# Side-chain swaps in an antibody against Moraxella single-stranded DNA-binding protein

The target, single-stranded DNA-binding protein from Moraxella: MKMLVESINRVKRSGKSKNGNDYTIDVTEVVVKVPYDNADGFGSKFITYPYGKSDNFEKLQTLRGKLPIELDIELGSELNQYSQPVTVVNDIKLPTVKTA

The starting antibody Fv, numbered sequentially along each chain: VH: EVQLQESGPSLVKPSQTLSLTCSVTGDSITDRAWSWIRKFPGNKLEYMGYIFFSGSTNYHPSLKSRISITRDTSKNQHYLQLSSVTTEDTATYYCANTDYGYWGEGTLVTVSA VL: DIVLTQSPATLSVTPGDSVSLSCRASQSVIILVHWYQQKSHESPRLLIKYASVLHSGIPSRFSGSGSGTDFTLSINSVETEDFGMYFCQQFSLLPLTFGGGTKLEIK

A model of the two together, with the target as the first chain:
Amino acid sequence: MKMLVESINRVKRSGKSKNGNDYTIDVTEVVVKVPYDNADGFGSKFITYPYGKSDNFEKLQTLRGKLPIELDIELGSELNQYSQPVTVVNDIKLPTVKTA
Amino acid sequence: EVQLQESGPSLVKPSQTLSLTCSVTGDSITDRAWSWIRKFPGNKLEYMGYIFFSGSTNYHPSLKSRISITRDTSKNQHYLQLSSVTTEDTATYYCANTDYGYWGEGTLVTVSA
Amino acid sequence: DIVLTQSPATLSVTPGDSVSLSCRASQSVIILVHWYQQKSHESPRLLIKYASVLHSGIPSRFSGSGSGTDFTLSINSVETEDFGMYFCQQFSLLPLTFGGGTKLEIK
């Protein structure tokens, strides 16, 4: 899937939900930008896909200073905590890295 | 210019395995995801599955037990195998990359005794 | 699976008419919808990406709109080469799915 990647976020935190239950978030987020222009609105929409755990952030460090960029993204499906299917990033084809 | 061409038998007997080849020119199959899509009589389209640039695959859940998509990167080809076919698998089969608007010409496969 | 319901199933028009084709999703797909045209004996042709973005080389008489669950493909002043099948396709959730299609035919 060819998508315009806008930002990459590392999220690792824990706390208590509204109901007092413990929770942990440990994710790398890939944010894509999609064009949006119609009678009811225009500009862009942003879609956030989880890409494994926060340690996957290191795999994407070569994108620093290169965003936004179109990348080929492998989408997959996982179940959330409510057993509902959600779309995730399984892999990203990174640009060829030049010698530093 | 990117071109896709399906090839394989046009007639398959029930219970056999349907095997098709997609030959790609003008692009490397390791640079894109490639899909198999079929069009049934009555014009219904179904995404059957994909092979990603990494070589991993994703299959439609209804086909998961019967489908295999593989590739040969040295020949720049990817392949569809669909086992245990019935007459309900009669369709025109396309290889495609729909994000880039790339479609093969399609090949009609008839499943008939 | 996300079901896409296209209506009408068949639309009969005269060249020069303007038309709108509907695609309804069983749940929100945001704007993650593509539209395809398929003429007799041809492969599908990508027309519209992300519900509203015209694909390269597609005539400006084609346009798309909508978000959430309701999407529309519009053709302003239908030409004789526009007759054929039109499909919407969502890519918000795997498995990727197509609508049942709308046949645009000459009256």

All structures and binding effects described here were computed, and none should be taken as an experimental measurement.

Mutant 1. The heavy-chain Tyr100→Asn variant, in CDR-H3, was predicted to bring neither gain nor loss. Tyrosine had rested against target Lys2 and hydrogen-bonded to target Asp72, whereas asparagine only grazed Lys2. Heavy-chain Arg32 also lost its salt bridge to Asp72 and sat near the like-charged Lys2. These contacts were apparently dispensable, and the starting design remained the incumbent.

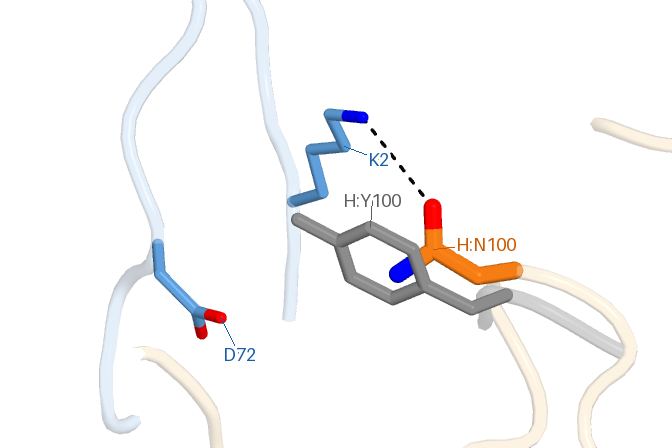
Heavy-chain Tyr100→Asn, with the old side chain in gray, the new one in orange and target Lys2 and Asp72 in blue. Only one of the repeated predictions is pictured each time, with dashes for its possible hydrogen bonds; some don't hold up in repeat predictions, and the text doesn't count them.

Mutant 2. In the heavy-chain Ser54→Asp variant, the predicted interaction with the target was greatly weakened. This CDR-H2 serine had hydrogen-bonded to target Glu74, and the mutant could not be placed reliably on the target. Aspartate probably replaced a hydrogen-bond donor with a charge that repelled the glutamate.

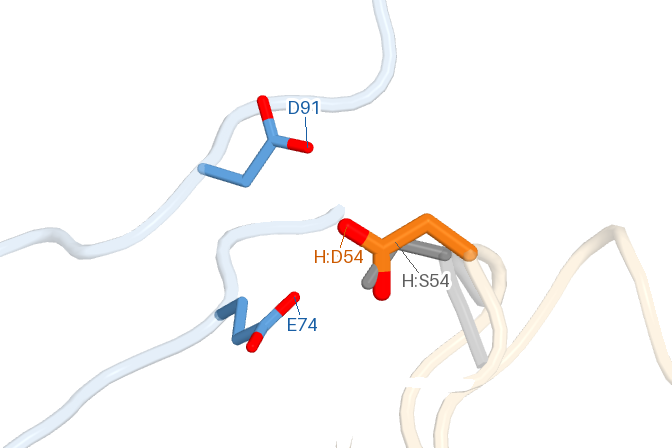
Heavy-chain Ser54→Asp laid onto the incumbent's pose, with target Glu74 and Asp91.

Mutant 3. Light-chain Ser92→Asn, in CDR-L3, rendered the antibody neither more nor less potent in predicted binding. Both residues hydrogen-bonded to target Thr87 through their own backbone, which likely explained why the side chain mattered little. Serine stayed.

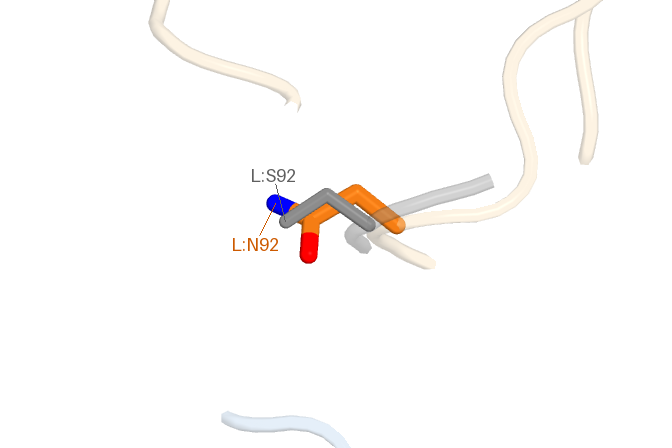
Light-chain Ser92→Asn, with no target residue near enough to be drawn.

Mutant 4. Heavy-chain Asp31→Arg, in CDR-H1, sharply weakened predicted binding. Aspartate had lain against target Lys93 and formed a salt bridge with it. No dependable complex emerged with arginine, plausibly because the swap set a long, positive side chain beside a positive lysine.

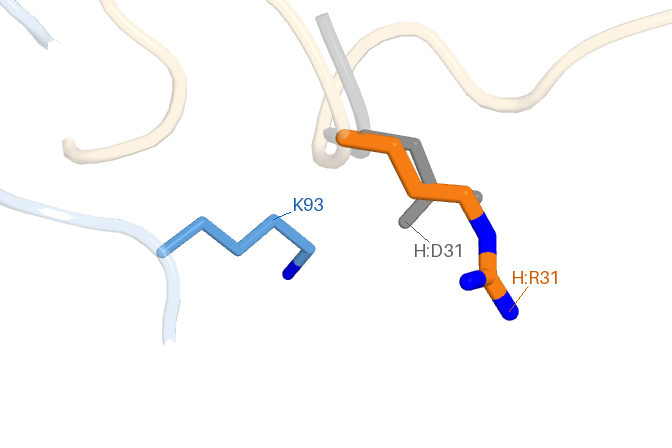
Heavy-chain Asp31→Arg laid onto the incumbent's pose, with target Lys93.

Mutant 5. The effect of heavy-chain Phe52→Leu on predicted binding was strongly negative. The CDR-H2 ring had packed against Glu74 on a target strand, and the mutant's binding mode was uncertain. Leucine is also hydrophobic, so the loss suggested a need for the ring's broad, flat shape.

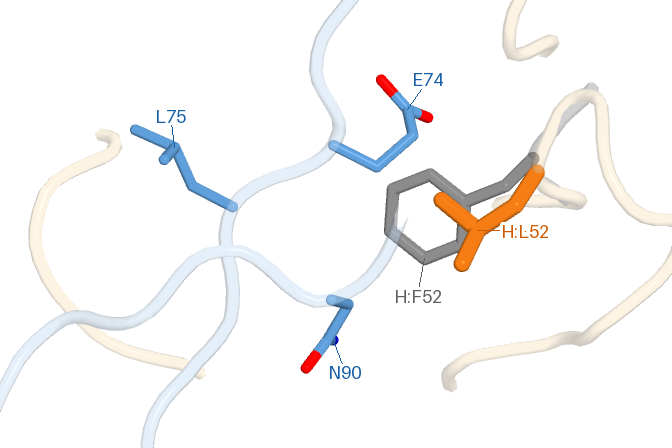
Heavy-chain Phe52→Leu, with target Glu74, Leu75 and Asn90.

Mutant 6. Light-chain Tyr50→Phe, in CDR-L2, was binding-neutral in the prediction. Tyrosine had hydrogen-bonded to the backbone of target Lys2 and leaned on target Val34 and Pro35. Phenylalanine, lacking the hydroxyl, kept only the Val34 contact. The ring alone seemed sufficient, but with nothing gained the incumbent kept tyrosine.

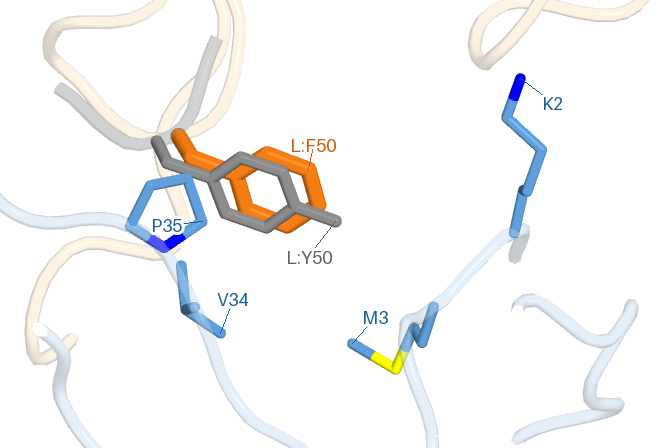
Light-chain Tyr50→Phe, with target Lys2, Met3, Val34 and Pro35.

Mutant 7. The light-chain Tyr50→Arg variant was dropped, as it was predicted to bind far worse. Its position on the target could not be established with confidence. Unlike phenylalanine, arginine removed the ring that had covered target Val34, and it probably brought an unwelcome positive charge toward that nonpolar patch and target Lys2.

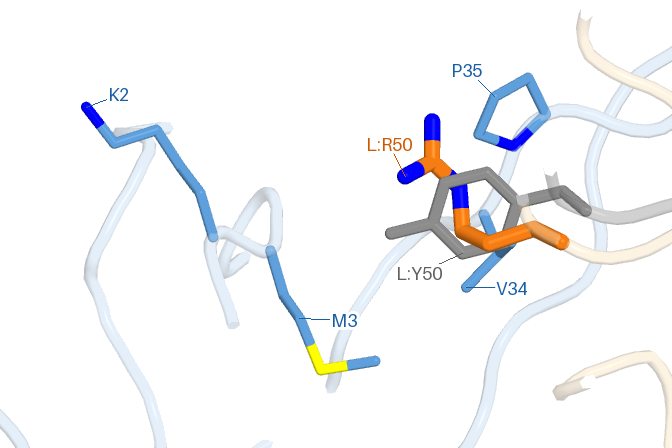
Light-chain Tyr50→Arg, with target Lys2, Met3, Val34 and Pro35.

Mutant 8. In the light-chain Ile31→Trp variant, the modelled interaction with the target was preserved. The CDR-L1 isoleucine had touched target Val34, Tyr36 and Lys45. Tryptophan kept these and reached target Ile47, but light-chain Leu32 lost its own contact with Ile47. The extra bulk seemed merely to trade one contact for another, and it was not adopted.

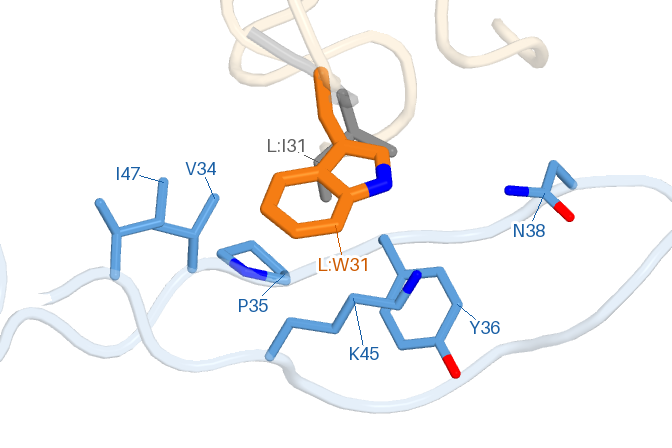
Light-chain Ile31→Trp, with target Val34, Pro35, Tyr36, Asn38, Lys45 and Ile47.

Mutant 9. Heavy-chain Asp99→Gly, in CDR-H3, rendered the antibody less potent in predicted binding. Aspartate had nestled against target Met1 and hydrogen-bonded to the backbone of target Lys2. Glycine made no consistent contact, so the swap probably cost the loop an anchor on the start of the target chain.

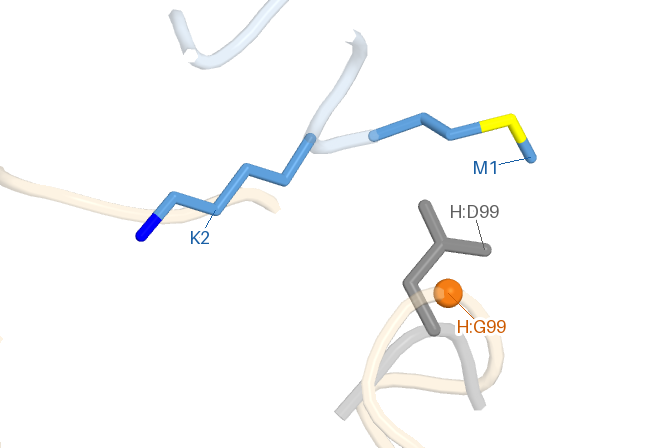
Heavy-chain Asp99→Gly, with target Met1 and Lys2.

Mutant 10. Light-chain Leu32→Tyr, in CDR-L1, severely weakened predicted binding. Leucine had made a nonpolar contact with Ile47 on a target strand, and the mutant gave no trustworthy binding geometry. The larger, more rigid tyrosine may not have fitted the space.

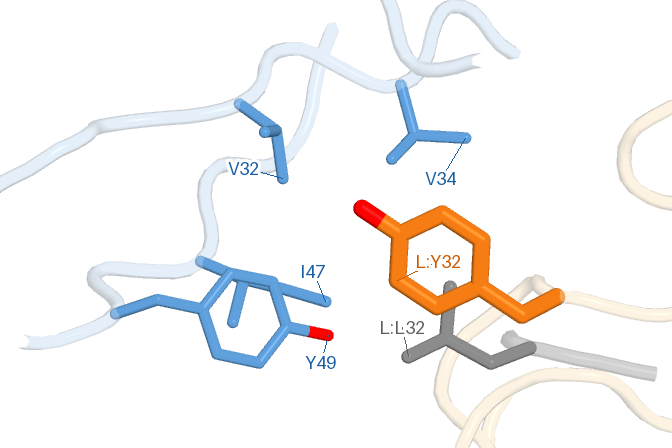
Light-chain Leu32→Tyr, with target Val32, Val34, Ile47 and Tyr49.

Mutant 11. The computed effect of heavy-chain Asp31→Asn on binding was neutral, and aspartate stayed. Asparagine gave up the salt bridge to target Lys93 and only brushed that residue and target Asp72. The bridge therefore seemed optional, and arginine's earlier penalty more likely came from its positive charge or its size.

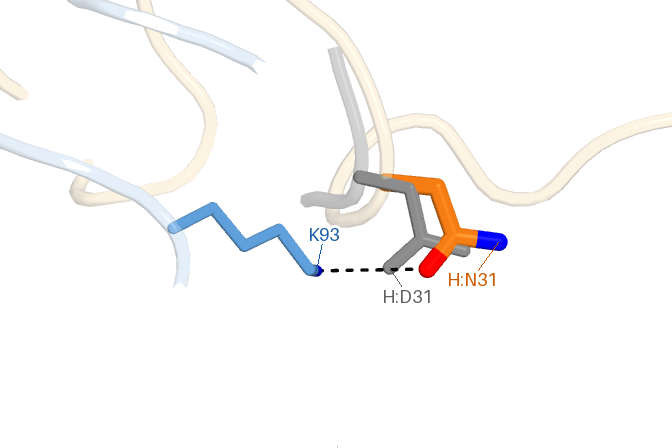
Heavy-chain Asp31→Asn, with target Lys93.

Mutant 12. Heavy-chain Asp99→Met was a predicted loss for binding, and the mutant's placement was unreliable. Methionine might in principle pack against target Met1, but it is a poor substitute for a carboxylate in hydrogen-bonding to the backbone of target Lys2. Together with glycine, it suggested that filling the space was not enough.

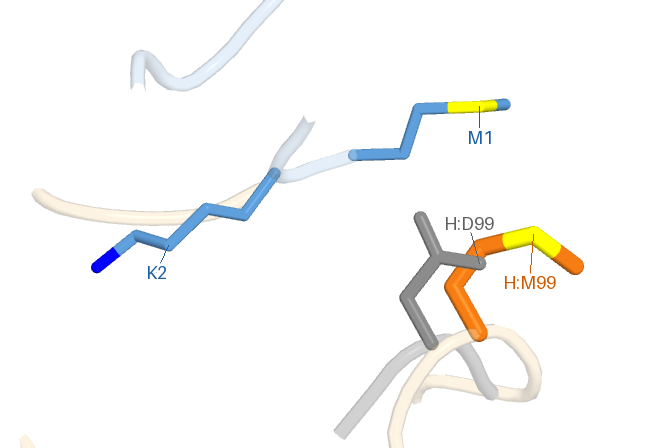
Heavy-chain Asp99→Met, with target Met1 and Lys2.

Mutant 13. The heavy-chain Asp99→Trp variant was expected to bind far worse and was discarded. No convincing complex was obtained. Like glycine and methionine, tryptophan lacked aspartate's acceptor oxygens, and crowding near target Met1 and Lys2 may have made this the largest loss of the three.

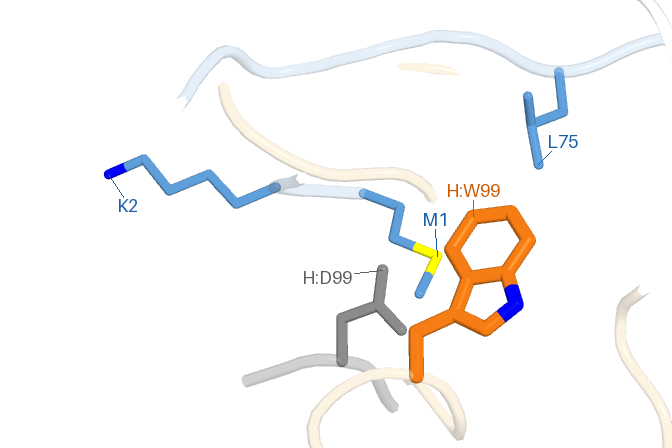
Heavy-chain Asp99→Trp, with target Met1, Lys2 and Leu75.

Mutant 14. In the heavy-chain Tyr100→Asp variant, the predicted interaction with the target was strengthened. A salt bridge to target Lys2 replaced tyrosine's packing on Lys2 and its hydrogen bond to target Asp72. There were apparent costs: heavy-chain Arg32 lost its bridge to Asp72 and lay near Lys2, while heavy-chain Asp99 lay near the like-charged Asp72. Since the similarly sized but uncharged asparagine had gained nothing, the new charge pair was the likely source of the benefit. This mutant became the incumbent.

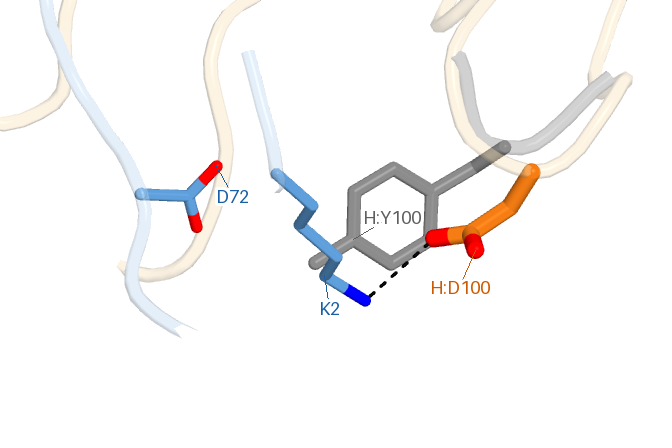
Heavy-chain Tyr100→Asp, with target Lys2 and Asp72.

Mutant 15. Light-chain Leu32→Asn rendered the new incumbent much less potent in predicted binding, leaving its pose in doubt. Asparagine is close to leucine in size but polar, and so a poor partner for target Ile47. With the tyrosine result, this implied that the position needed both modest size and nonpolar character.

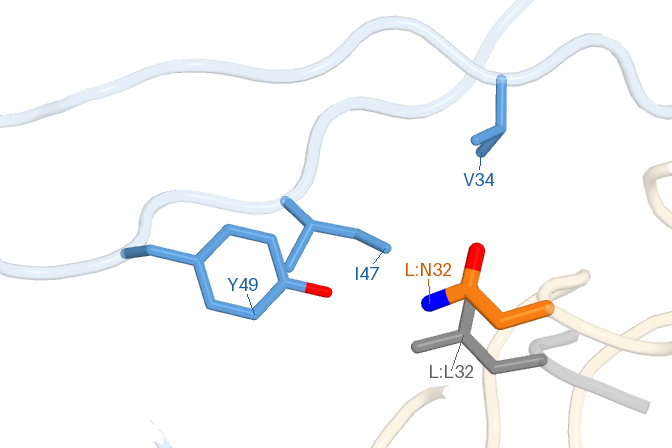
Light-chain Leu32→Asn, with target Val34, Ile47 and Tyr49.

Mutant 16. Light-chain Ile31→Val improved predicted binding, and the swap was kept. The shorter side chain held on to target Val34 but released target Tyr36 and Lys45. Light-chain framework Ser67 now met Tyr36 and hydrogen-bonded to target Asn38, and light-chain Leu94 gained contact with target Ser77. Hydrogen bonds were lost from the heavy-chain Thr30 backbone to target Lys93, and from light-chain Ser52 to the target Asp37 backbone. Valine may have let the target's loop settle against the framework, although these mixed changes did not clearly explain the gain.

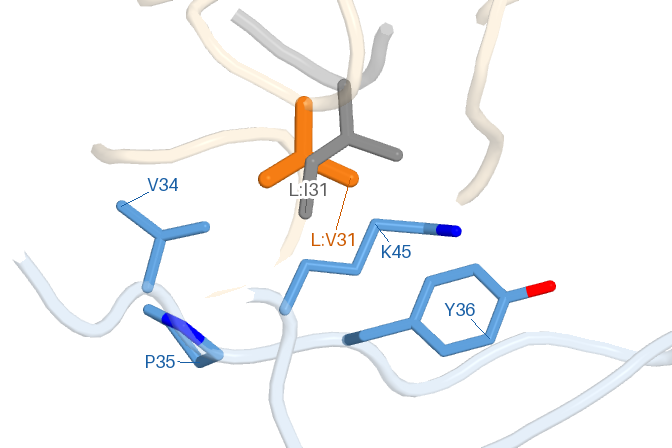
Light-chain Ile31→Val, with target Val34, Pro35, Tyr36 and Lys45.

The best design combined heavy-chain Tyr100→Asp with light-chain Ile31→Val. It was predicted to bind far better than the starting antibody, with moderate confidence in the modelled interface.

Its sequence: VH: EVQLQESGPSLVKPSQTLSLTCSVTGDSITDRAWSWIRKFPGNKLEYMGYIFFSGSTNYHPSLKSRISITRDTSKNQHYLQLSSVTTEDTATYYCANTDDGYWGEGTLVTVSA VL: DIVLTQSPATLSVTPGDSVSLSCRASQSVIVLVHWYQQKSHESPRLLIKYASVLHSGIPSRFSGSGSGTDFTLSINSVETEDFGMYFCQQFSLLPLTFGGGTKLEIK

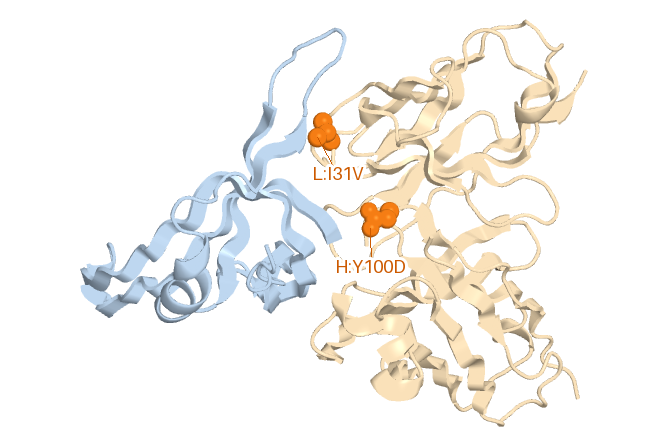
The whole final complex, with the target in pale blue, the antibody in pale orange and the side chains that differ from the start as orange spheres.

At target Met1 and Lys2, the predictions favored short, acidic CDR-H3 side chains: heavy-chain Asp99 to hydrogen-bond with the target backbone, and heavy-chain Asp100 to pair with the lysine's charge. Along the target strand bearing Glu74, they favored an aromatic ring at heavy-chain position 52.

On the nonpolar surface of target Val34, Pro35 and Ile47, they favored an aromatic ring at light-chain position 50, leucine at light-chain 32 and a compact valine at light-chain 31. Heavy-chain Phe53 and light-chain Ile30, Phe91, Leu93 and Leu94 also lined the interface, but their preferences were untested.

The predictions disfavored aspartate at heavy-chain 54 near target Glu74, arginine at heavy-chain 31 or light-chain 50 near target lysines, glycine or large hydrophobic residues at heavy-chain 99, and bulkier or polar replacements for light-chain Leu32. More contacts did not by themselves improve predicted binding. The models favored matching the target's local charge and shape.